The starting design is a nanobody modelled against RuvX, a Holliday junction resolvase from Flavobacteriaceae. It sits with its CDR2 aromatics on a hydrophobic patch, while CDR1, CDR3 and part of the framework meet a neighbouring target loop. Every structure and outcome here is a model's prediction, not an experimental result.

Target: MRTIGIRANPKEIFFAVIEQNKGENTVLVIDKLILPISLSTPDKLNFIRKTIIDIINQYQVTKAGIKITEGNAQSISIERVSIEAVIQELFSSCSVQKYFGGNISKISRLLCIGNNGDFKKIVSGEQIPIGLEFLKDNNDQEREAVLSALAALNL

Starting design: QVQLQESGGGLVQAGGSLRLSCAASGTKENPWSMGWYRQAPGKEREFVAAIFAMVFRFYADSVKGRFTISRDNAKNTVYLQMNSLKPEDTAVYYCAVQGRKKRSRADDDYWGQGTQVTVSS

Modelled complex:
């Protein structure tokens, strides 16, 4: 079984793919899409949709998750919300069988971790769990993508 | 003050099996992460296996398919079932536990004293 976790911003789409085989979890990839500056908004959204579907097909992903803009965010980026909406749409229109779009609280619940503070500490790199030391070399959005891919295992 | 007690090490022939146990005491909360590391003479300590949260199991490539980690949350105990043992598995095996703290110094991992595993050819 393979999952994808996604964390988007207006310039880059971070993603991670995790394989679970006989109860063992393996991070297959942590990477990003750099969004071409020259694309108009419709062409950018189309590029995102096509590229993520290709990744889903390449890795044979069956479950997906995206961390979305918090409802209480200090500022809301219309561009980021549009990107998040396209990604959620593509989950419903491809081979993905189960998916979520969720805030920190939903991801924490799916991860079976006790609170949003613990999620934030992992994301910031302040508290890297035993067995996940490889995340120390990643940035916050890469860590969020990995956590979203792990959370999708429990869909 | 968390204390860890490893057991189950010993001498075994190649192809054999051992089961390590690590009981955590001195905490009222389930550990956030529990796992096993090992250190062979003259080498750096290396990751073997861990359980993150209560469900996500991770393994080093060198032990996948041969080792199985599990935990009993009621007893705060983690187990490492080691099958198809090879001479290169010879090491001191250390239990590691990362507790949950409200004030969070996440760098407060707790370590056992280690248990020797020796695999002869």
């Amino acid at each position: 079984m393979r999952t994808i976790g996604i964390r988007a911003n207006p310039k880059e789409i971070f993603f991670a793919v995790i394989e679970q085989n006989k109860g063992e979890n393996t991070v297959l990839v942590i990477d990003k899409l750099i969004l071409p500056i020259s694309l108009s908004t419709p062409d950018k959204l189309n590029f995102i949709r096509k590229t993520i579907i290709d990744i889903i097909n390449q890795y044979q992903v069956t479950k997906a998750g995206i961390k979305i803009t918090e409802g209480n965010a200090q500022s809301i980026s219309i561009e980021r919300v549009s990107i998040e909406a396209v990604i959620q749409e593509l989950f419903s229109s491809c081979s993905v069988q189960k998916y979520f779009g969720g805030n920190i609280s939903k991801i924490s619940r799916l991860l079976c971790i006790g609170n949003n503070g613990d999620f934030k500490k992992i994301v910031s790199g302040e508290q890297i769990p035993i067995g996940l030391e490889f995340l120390k070399d990643n940035n916050d959005q890469e860590r969020e993508a990995v956590l979203s891919a792990l959370a999708a295992l429990n869909l | 003050q968390v204390q860890l007690q490893e057991s189950g090490g010993g001498l075994v022939q190649a192809g054999g099996s051992l089961r390590l146990s690590c009981a955590a005491s001195g905490t009222k909360e389930n550990p956030w992460s529990m796992g096993w590391y090992r250190q062979a003479p003259g080498k750096e300590r290396e990751f073997v296996a861990a359980i993150f949260a209560m469900v996500f199991r991770f393994y080093a490539d060198s032990v996948k398919g041969r080792f199985t980690i599990s935990r009993d949350n009621a007893k705060n105990t983690v187990y490492l079932q080691m099958n198809s043992l090879k001479p290169e598995d010879t090491a001191v095996y250390y239990c590691a536990v990362q507790g949950r703290k409200k004030r969070s110094r996440a760098d407060d991992d707790y370590w056992g004293q280690g248990t020797q595993v020796t695999v002869s050819s």

Numbering runs sequentially along each chain, not by an antibody scheme. Residues belong to the binder unless marked as the target's. Each variant is built on and compared with the working design, the best so far.

The first variant combines S33→W, F56→N and Y59→N. In CDR1, S33 touches target P129 and hydrogen-bonds to the backbone of target I130. In CDR2, F56 covers target L111, L150 and L153, and Y59 meets target E24. If these mutations are made, binding is likely to be far poorer. No reliable pose emerges. Crowding at 33 and lost aromatic surface are both plausible causes.

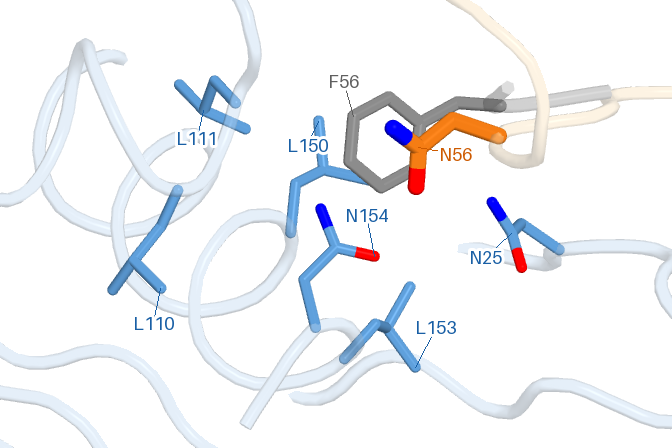
F56→N near target L111, L150 and L153, with the old side chain gray, the new one orange and target residues blue. Each close-up shows one of several predicted models, with close polar atoms joined by dashes; only those that persist from model to model count as bonds in the text.

Next come S33→L, A50→P and K102→R. Like S33, A50 in CDR2 rests against target I130, whereas K102 in CDR3 has no lasting partner. After these mutations, the binder is predicted to show a large loss in affinity. Again the pose is unresolved. Leucine may crowd the target loop, or proline may distort the binder's strand.

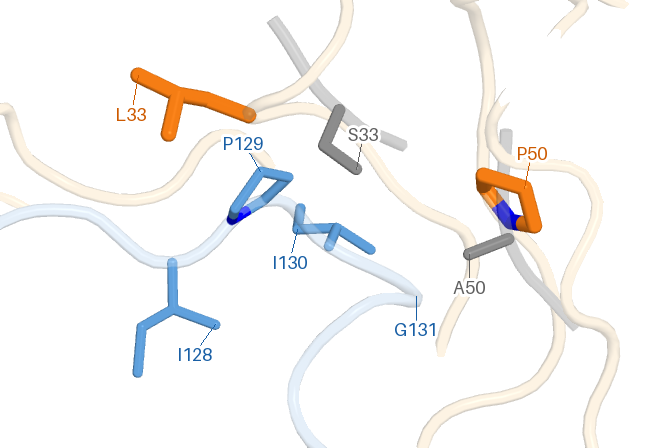
S33→L and A50→P beside target P129, I130 and G131.

F58→L changes a CDR2 ring that touches target N25, L132 and L150. One would expect this variant to bind much more weakly. Leucine contacts target G131 and L132 but misses the other two, and F52 loses target L132. Hydrophobicity alone seems insufficient here.

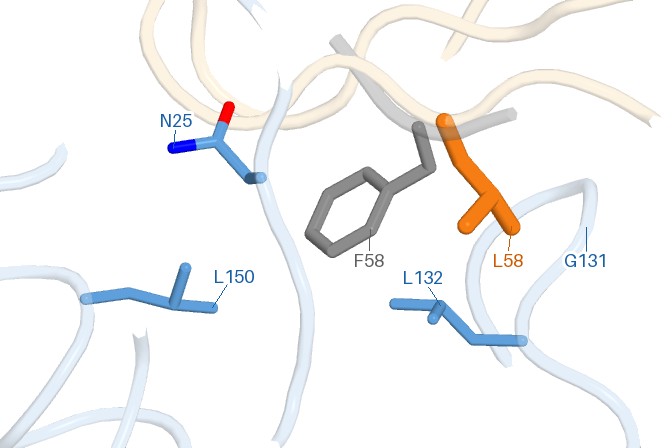
F58→L among target N25, G131, L132 and L150.

D109→T alters a CDR3 residue that only grazes target I130. Basically, it pushes predicted binding upward. Threonine grazes the same residue, so contacts do not explain the gain, though removing a charge near a hydrophobic side chain may help. T109 joins the working design.

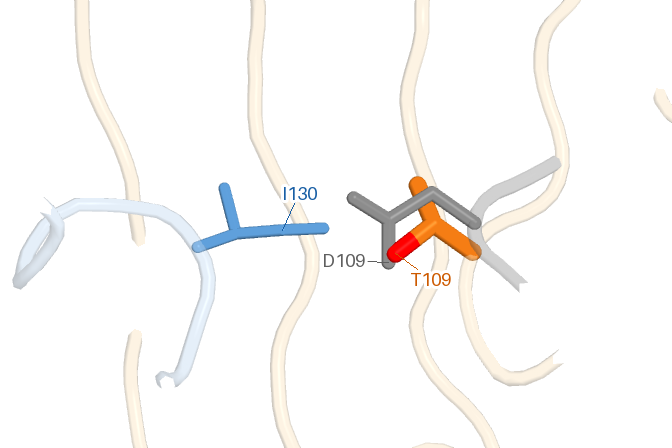
D109→T beside target I130.

F56→R replaces the ring lying against target L111, L150, L153 and, in this working design, N154. The variant probably binds far less strongly. Arginine hydrogen-bonds to target N154 and the backbone of target L150, but loses target L111. Those bonds apparently cannot pay for putting a charge among leucines.

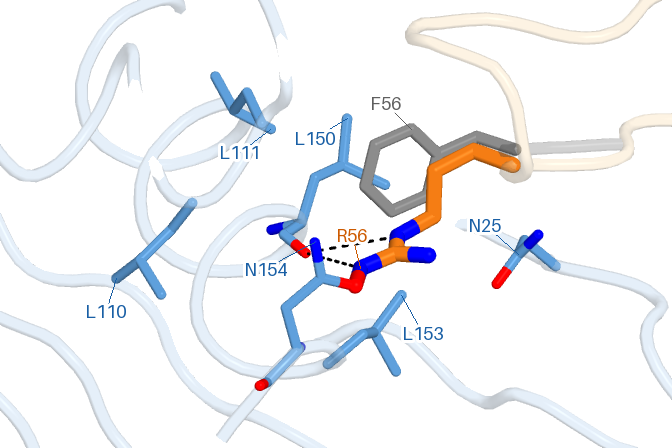
F56→R near target L111, L150, L153 and N154.

A53→L, R100→Q and R105→W come together. A53 in CDR2 brushes target L111, C112 and I113. In CDR3, R100 forms a salt bridge with target D118, and R105 skims target E126. The combination probably impairs binding. L53 meets target L111 and I113, and W105 reaches target D118, I122 and P129. However, the salt bridge and the S33 hydrogen bond vanish, and F52 loses target I113 and I122. The added bulk may displace better contacts.

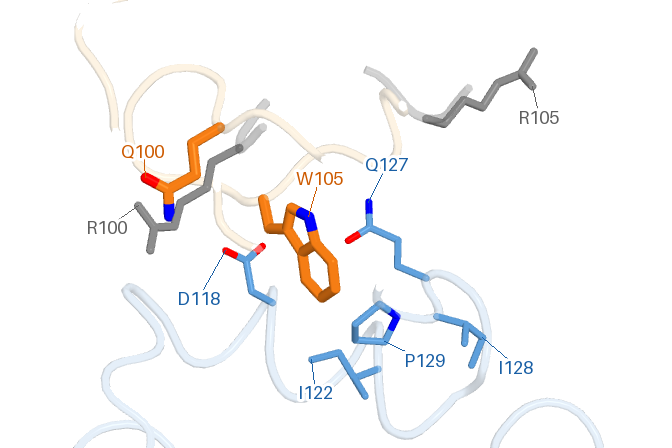
R105→W and R100→Q near target D118, I122 and P129, with the old binder laid onto the new pose.

The next variant carries F52→W, F56→I and R100→K. F52 in CDR2 nestles among target I113, I122, P129, L132, L147 and L150, while F56 covers the leucines and R100 pairs with target D118. With these mutations, binding is likely to be much poorer. Lysine keeps the salt bridge, but W52 loses both target isoleucines and I56 makes only glancing contacts. Poor hydrophobic fit is the likelier cause.

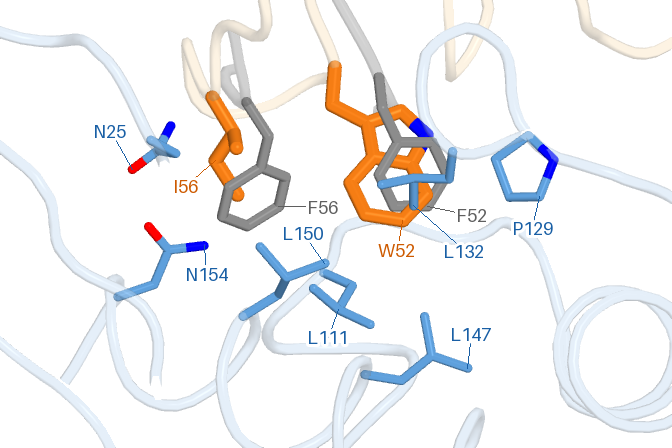
F52→W and F56→I around target L111, P129, L132, L147 and L150.

F58→Y adds a hydroxyl to the ring between target N25, L132 and L150. Afterward, the binder shows a large loss in computed affinity. Like leucine, tyrosine contacts target G131 and L132 and gives up the other two. S33 and K64 also lose hydrogen bonds. The site seems to fit phenylalanine closely.

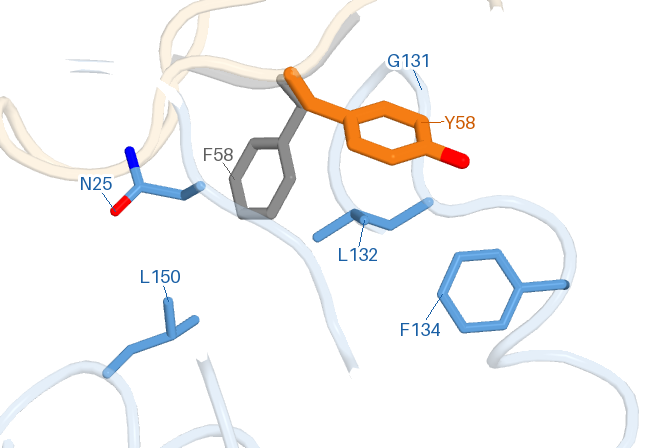
F58→Y among target N25, G131, L132 and L150.

Now consider F52→M, R100→G and D108→N. These replace the ring in the hydrophobic patch, the partner of target D118, and a CDR3 aspartate hydrogen-bonded to target Q127. One would expect this variant to bind more weakly. N108 bonds to both target D118 and Q127, but M52 retains only target L150, and the salt bridge and S33 hydrogen bond disappear. Those losses plausibly outweigh the new bond.

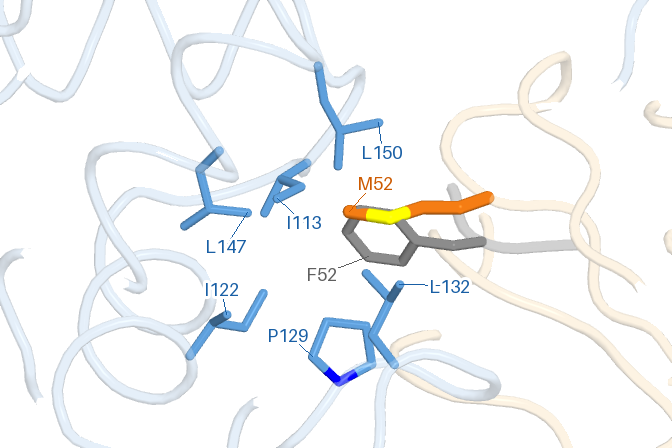
F52→M among target I113, I122, P129, L132, L147 and L150.

A106→L enlarges a CDR3 residue with no persistent target contact. In essence, it moves predicted binding upward. Leucine leans on target K121, presumably along its hydrocarbon stretch. R105 gains a backbone hydrogen bond to that lysine and a salt bridge with target E126, and D107 gains a backbone bond to target Q127. The whole loop may settle more closely. L106 is carried forward.

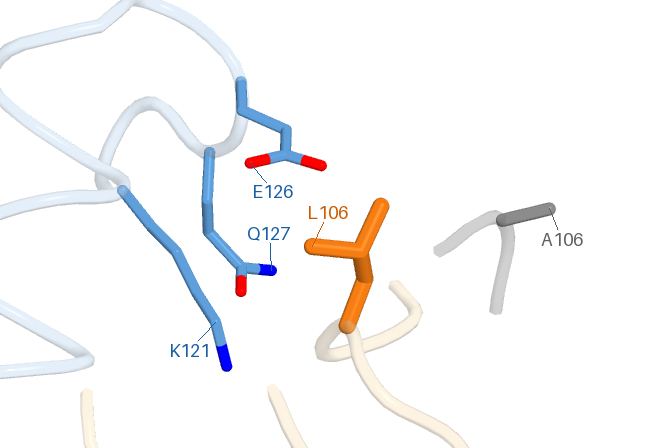
A106→L near target K121, E126 and Q127, with the old binder laid onto the new pose.

W32→Q, R57→D and Q98→A span all three CDRs. W32 lies against target I113 and I122, R57 hydrogen-bonds to target G23 and N25, and Q98 bonds to the backbone of target I128 and I130. This variant probably binds far less strongly. The pose shifts, taking Q32 to target Q20, L153 and N154, D57 to target I130, and A98 to target L110. Together, the old residues likely help hold the binder's orientation.

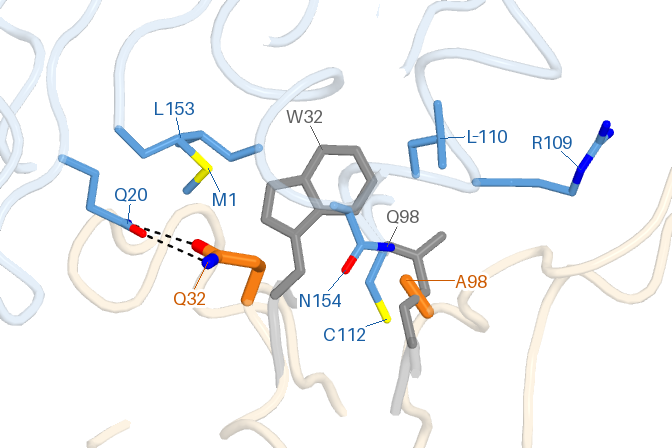
W32→Q and Q98→A near target Q20, L110, L153 and N154, with the old binder laid onto the new pose.

F56→Y puts a hydroxyl on the ring covering target L111, L150 and L153. It probably impairs binding. Tyrosine keeps those contacts and hydrogen-bonds to target N154 and the backbone of target L150, while R105 loses its salt bridge. As with arginine, extra bonds bring no predicted benefit, perhaps because a polar group must shed water to sit here.

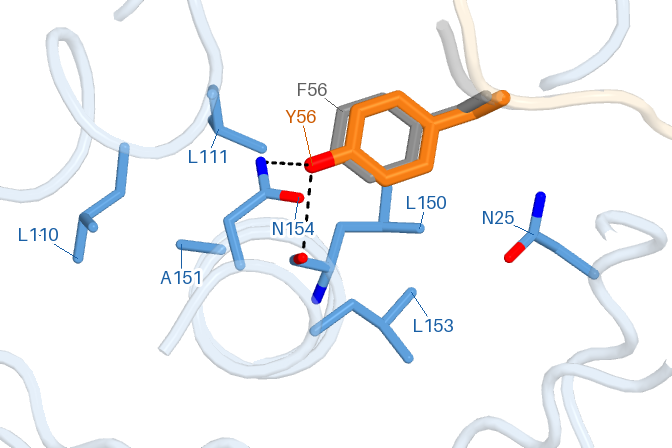
F56→Y near target L111, L150, L153 and N154.

M54→E, Q98→E and R105→G follow. M54 in CDR2 has no regular partner, Q98 bonds to the backbone of target I128 and I130, and R105 engages target K121 and E126. If all three are made, binding is likely to be poorer. E54 and G105 stay unengaged, and R100 loses its salt bridge. E98 keeps only the bond to target I130, perhaps because glutamate cannot donate a hydrogen bond as glutamine can.

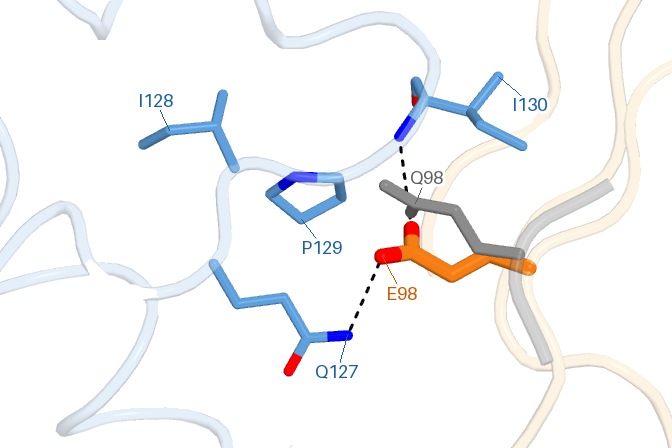
Q98→E beside target I128, P129 and I130.

Another variant joins A53→S, R57→E and R105→P. A53 lightly touches target L111 to I113, R57 holds target G23 and N25, and R105 holds target K121 and E126. After these mutations, the binder is expected to lose affinity. S53 hydrogen-bonds to the backbone of target L111 and C112, and E57 keeps its backbone bonds to target N25. But the target G23 contact goes, and neither P105 nor L106 holds the target, which may account for the decline.

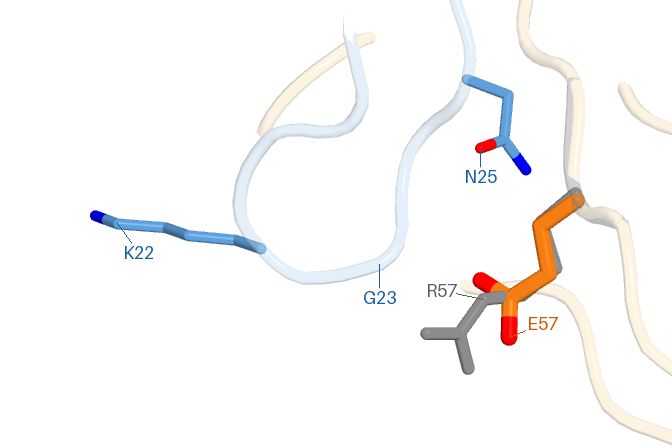
R57→E near target K22, G23 and N25.

S104→D changes a CDR3 residue that makes no sustained target contact. One would expect this variant to bind more weakly. Aspartate finds no partner either, yet R105 loses its bonds to target K121 and E126. The new charge may repel that glutamate or distract the arginine.

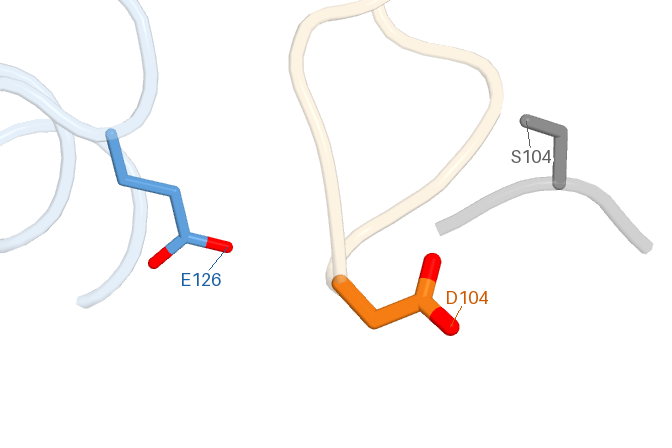
S104→D near target E126, with the old binder laid onto the new pose.

A53→S returns alongside L106→I and D107→I. A53 brushes target L111 to I113, L106 leans on target K121, and D107 touches target Q127 and bonds to it through the backbone. Taken together, these push predicted binding upward. S53 again bonds to the backbone of target L111 and C112, I107 preserves the hold on target Q127, and W32 gains a hydrogen bond to target D118. I106 loses its contact and R105 its bonds, so those appear dispensable here. No mutation can be credited alone, and all three enter the working design.

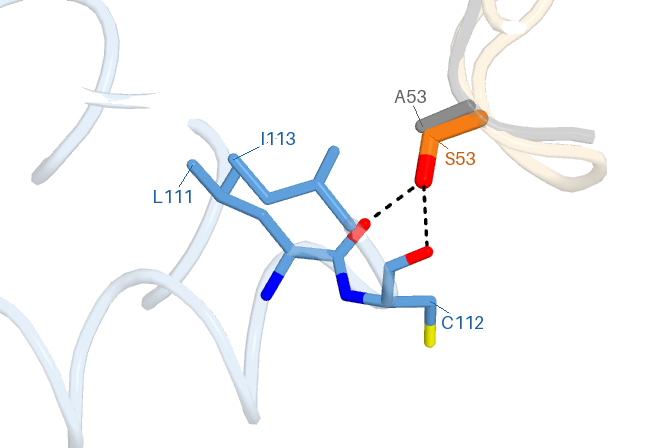
A53→S beside target L111, C112 and I113.

S33→A removes the hydroxyl from a residue that touches target I130 and hydrogen-bonds to its backbone. The variant probably binds about as strongly. Alanine keeps the contact without the bond, suggesting that small size matters more than the hydroxyl. The working design retains serine.

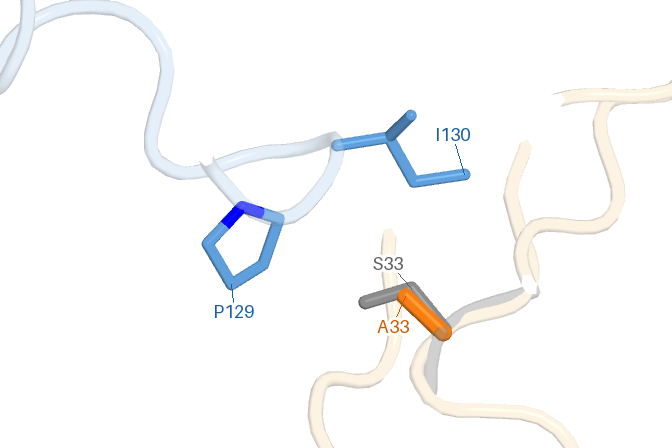
S33→A beside target P129 and I130.

The best design overall carries A53→S, A106→I, D107→I and D109→T, and is predicted to bind far better than the start, with a confidently modelled interface.

Final design: QVQLQESGGGLVQAGGSLRLSCAASGTKENPWSMGWYRQAPGKEREFVAAIFSMVFRFYADSVKGRFTISRDNAKNTVYLQMNSLKPEDTAVYYCAVQGRKKRSRIIDTYWGQGTQVTVSS

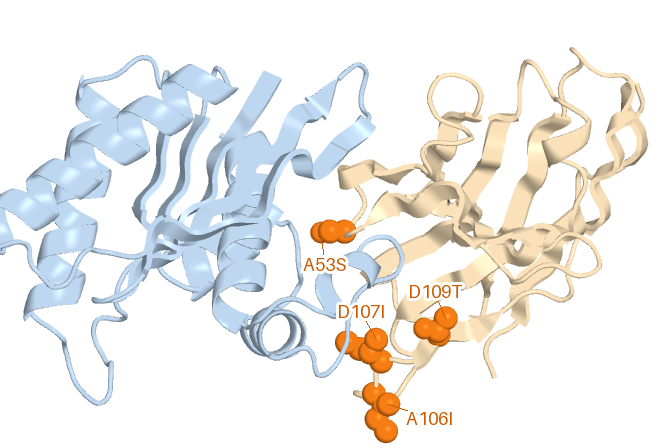
The final complex, with the target pale blue, the binder pale orange and side chains that differ from the start as orange spheres.

For this target, the predictions favor phenylalanines at 52, 56 and 58, covering the patch around target L111, I122, L132 and L150. The single mutations at 56 and 58 argue against polar groups there, even hydrogen-bonding ones, and against leucine at 58. Support for F52 comes only from combined mutations.

Around that core, the predictions favor a small residue at 33 and, more tentatively, W32, R57, Q98 against the backbone of target I128 and I130, a positive charge at 100 for target D118, and serine at 53. In CDR3, they lean toward uncharged residues at 106, 107 and 109 and away from aspartate at 104. Added bulk at 33 and proline at 50 are best avoided, though neither was tested alone.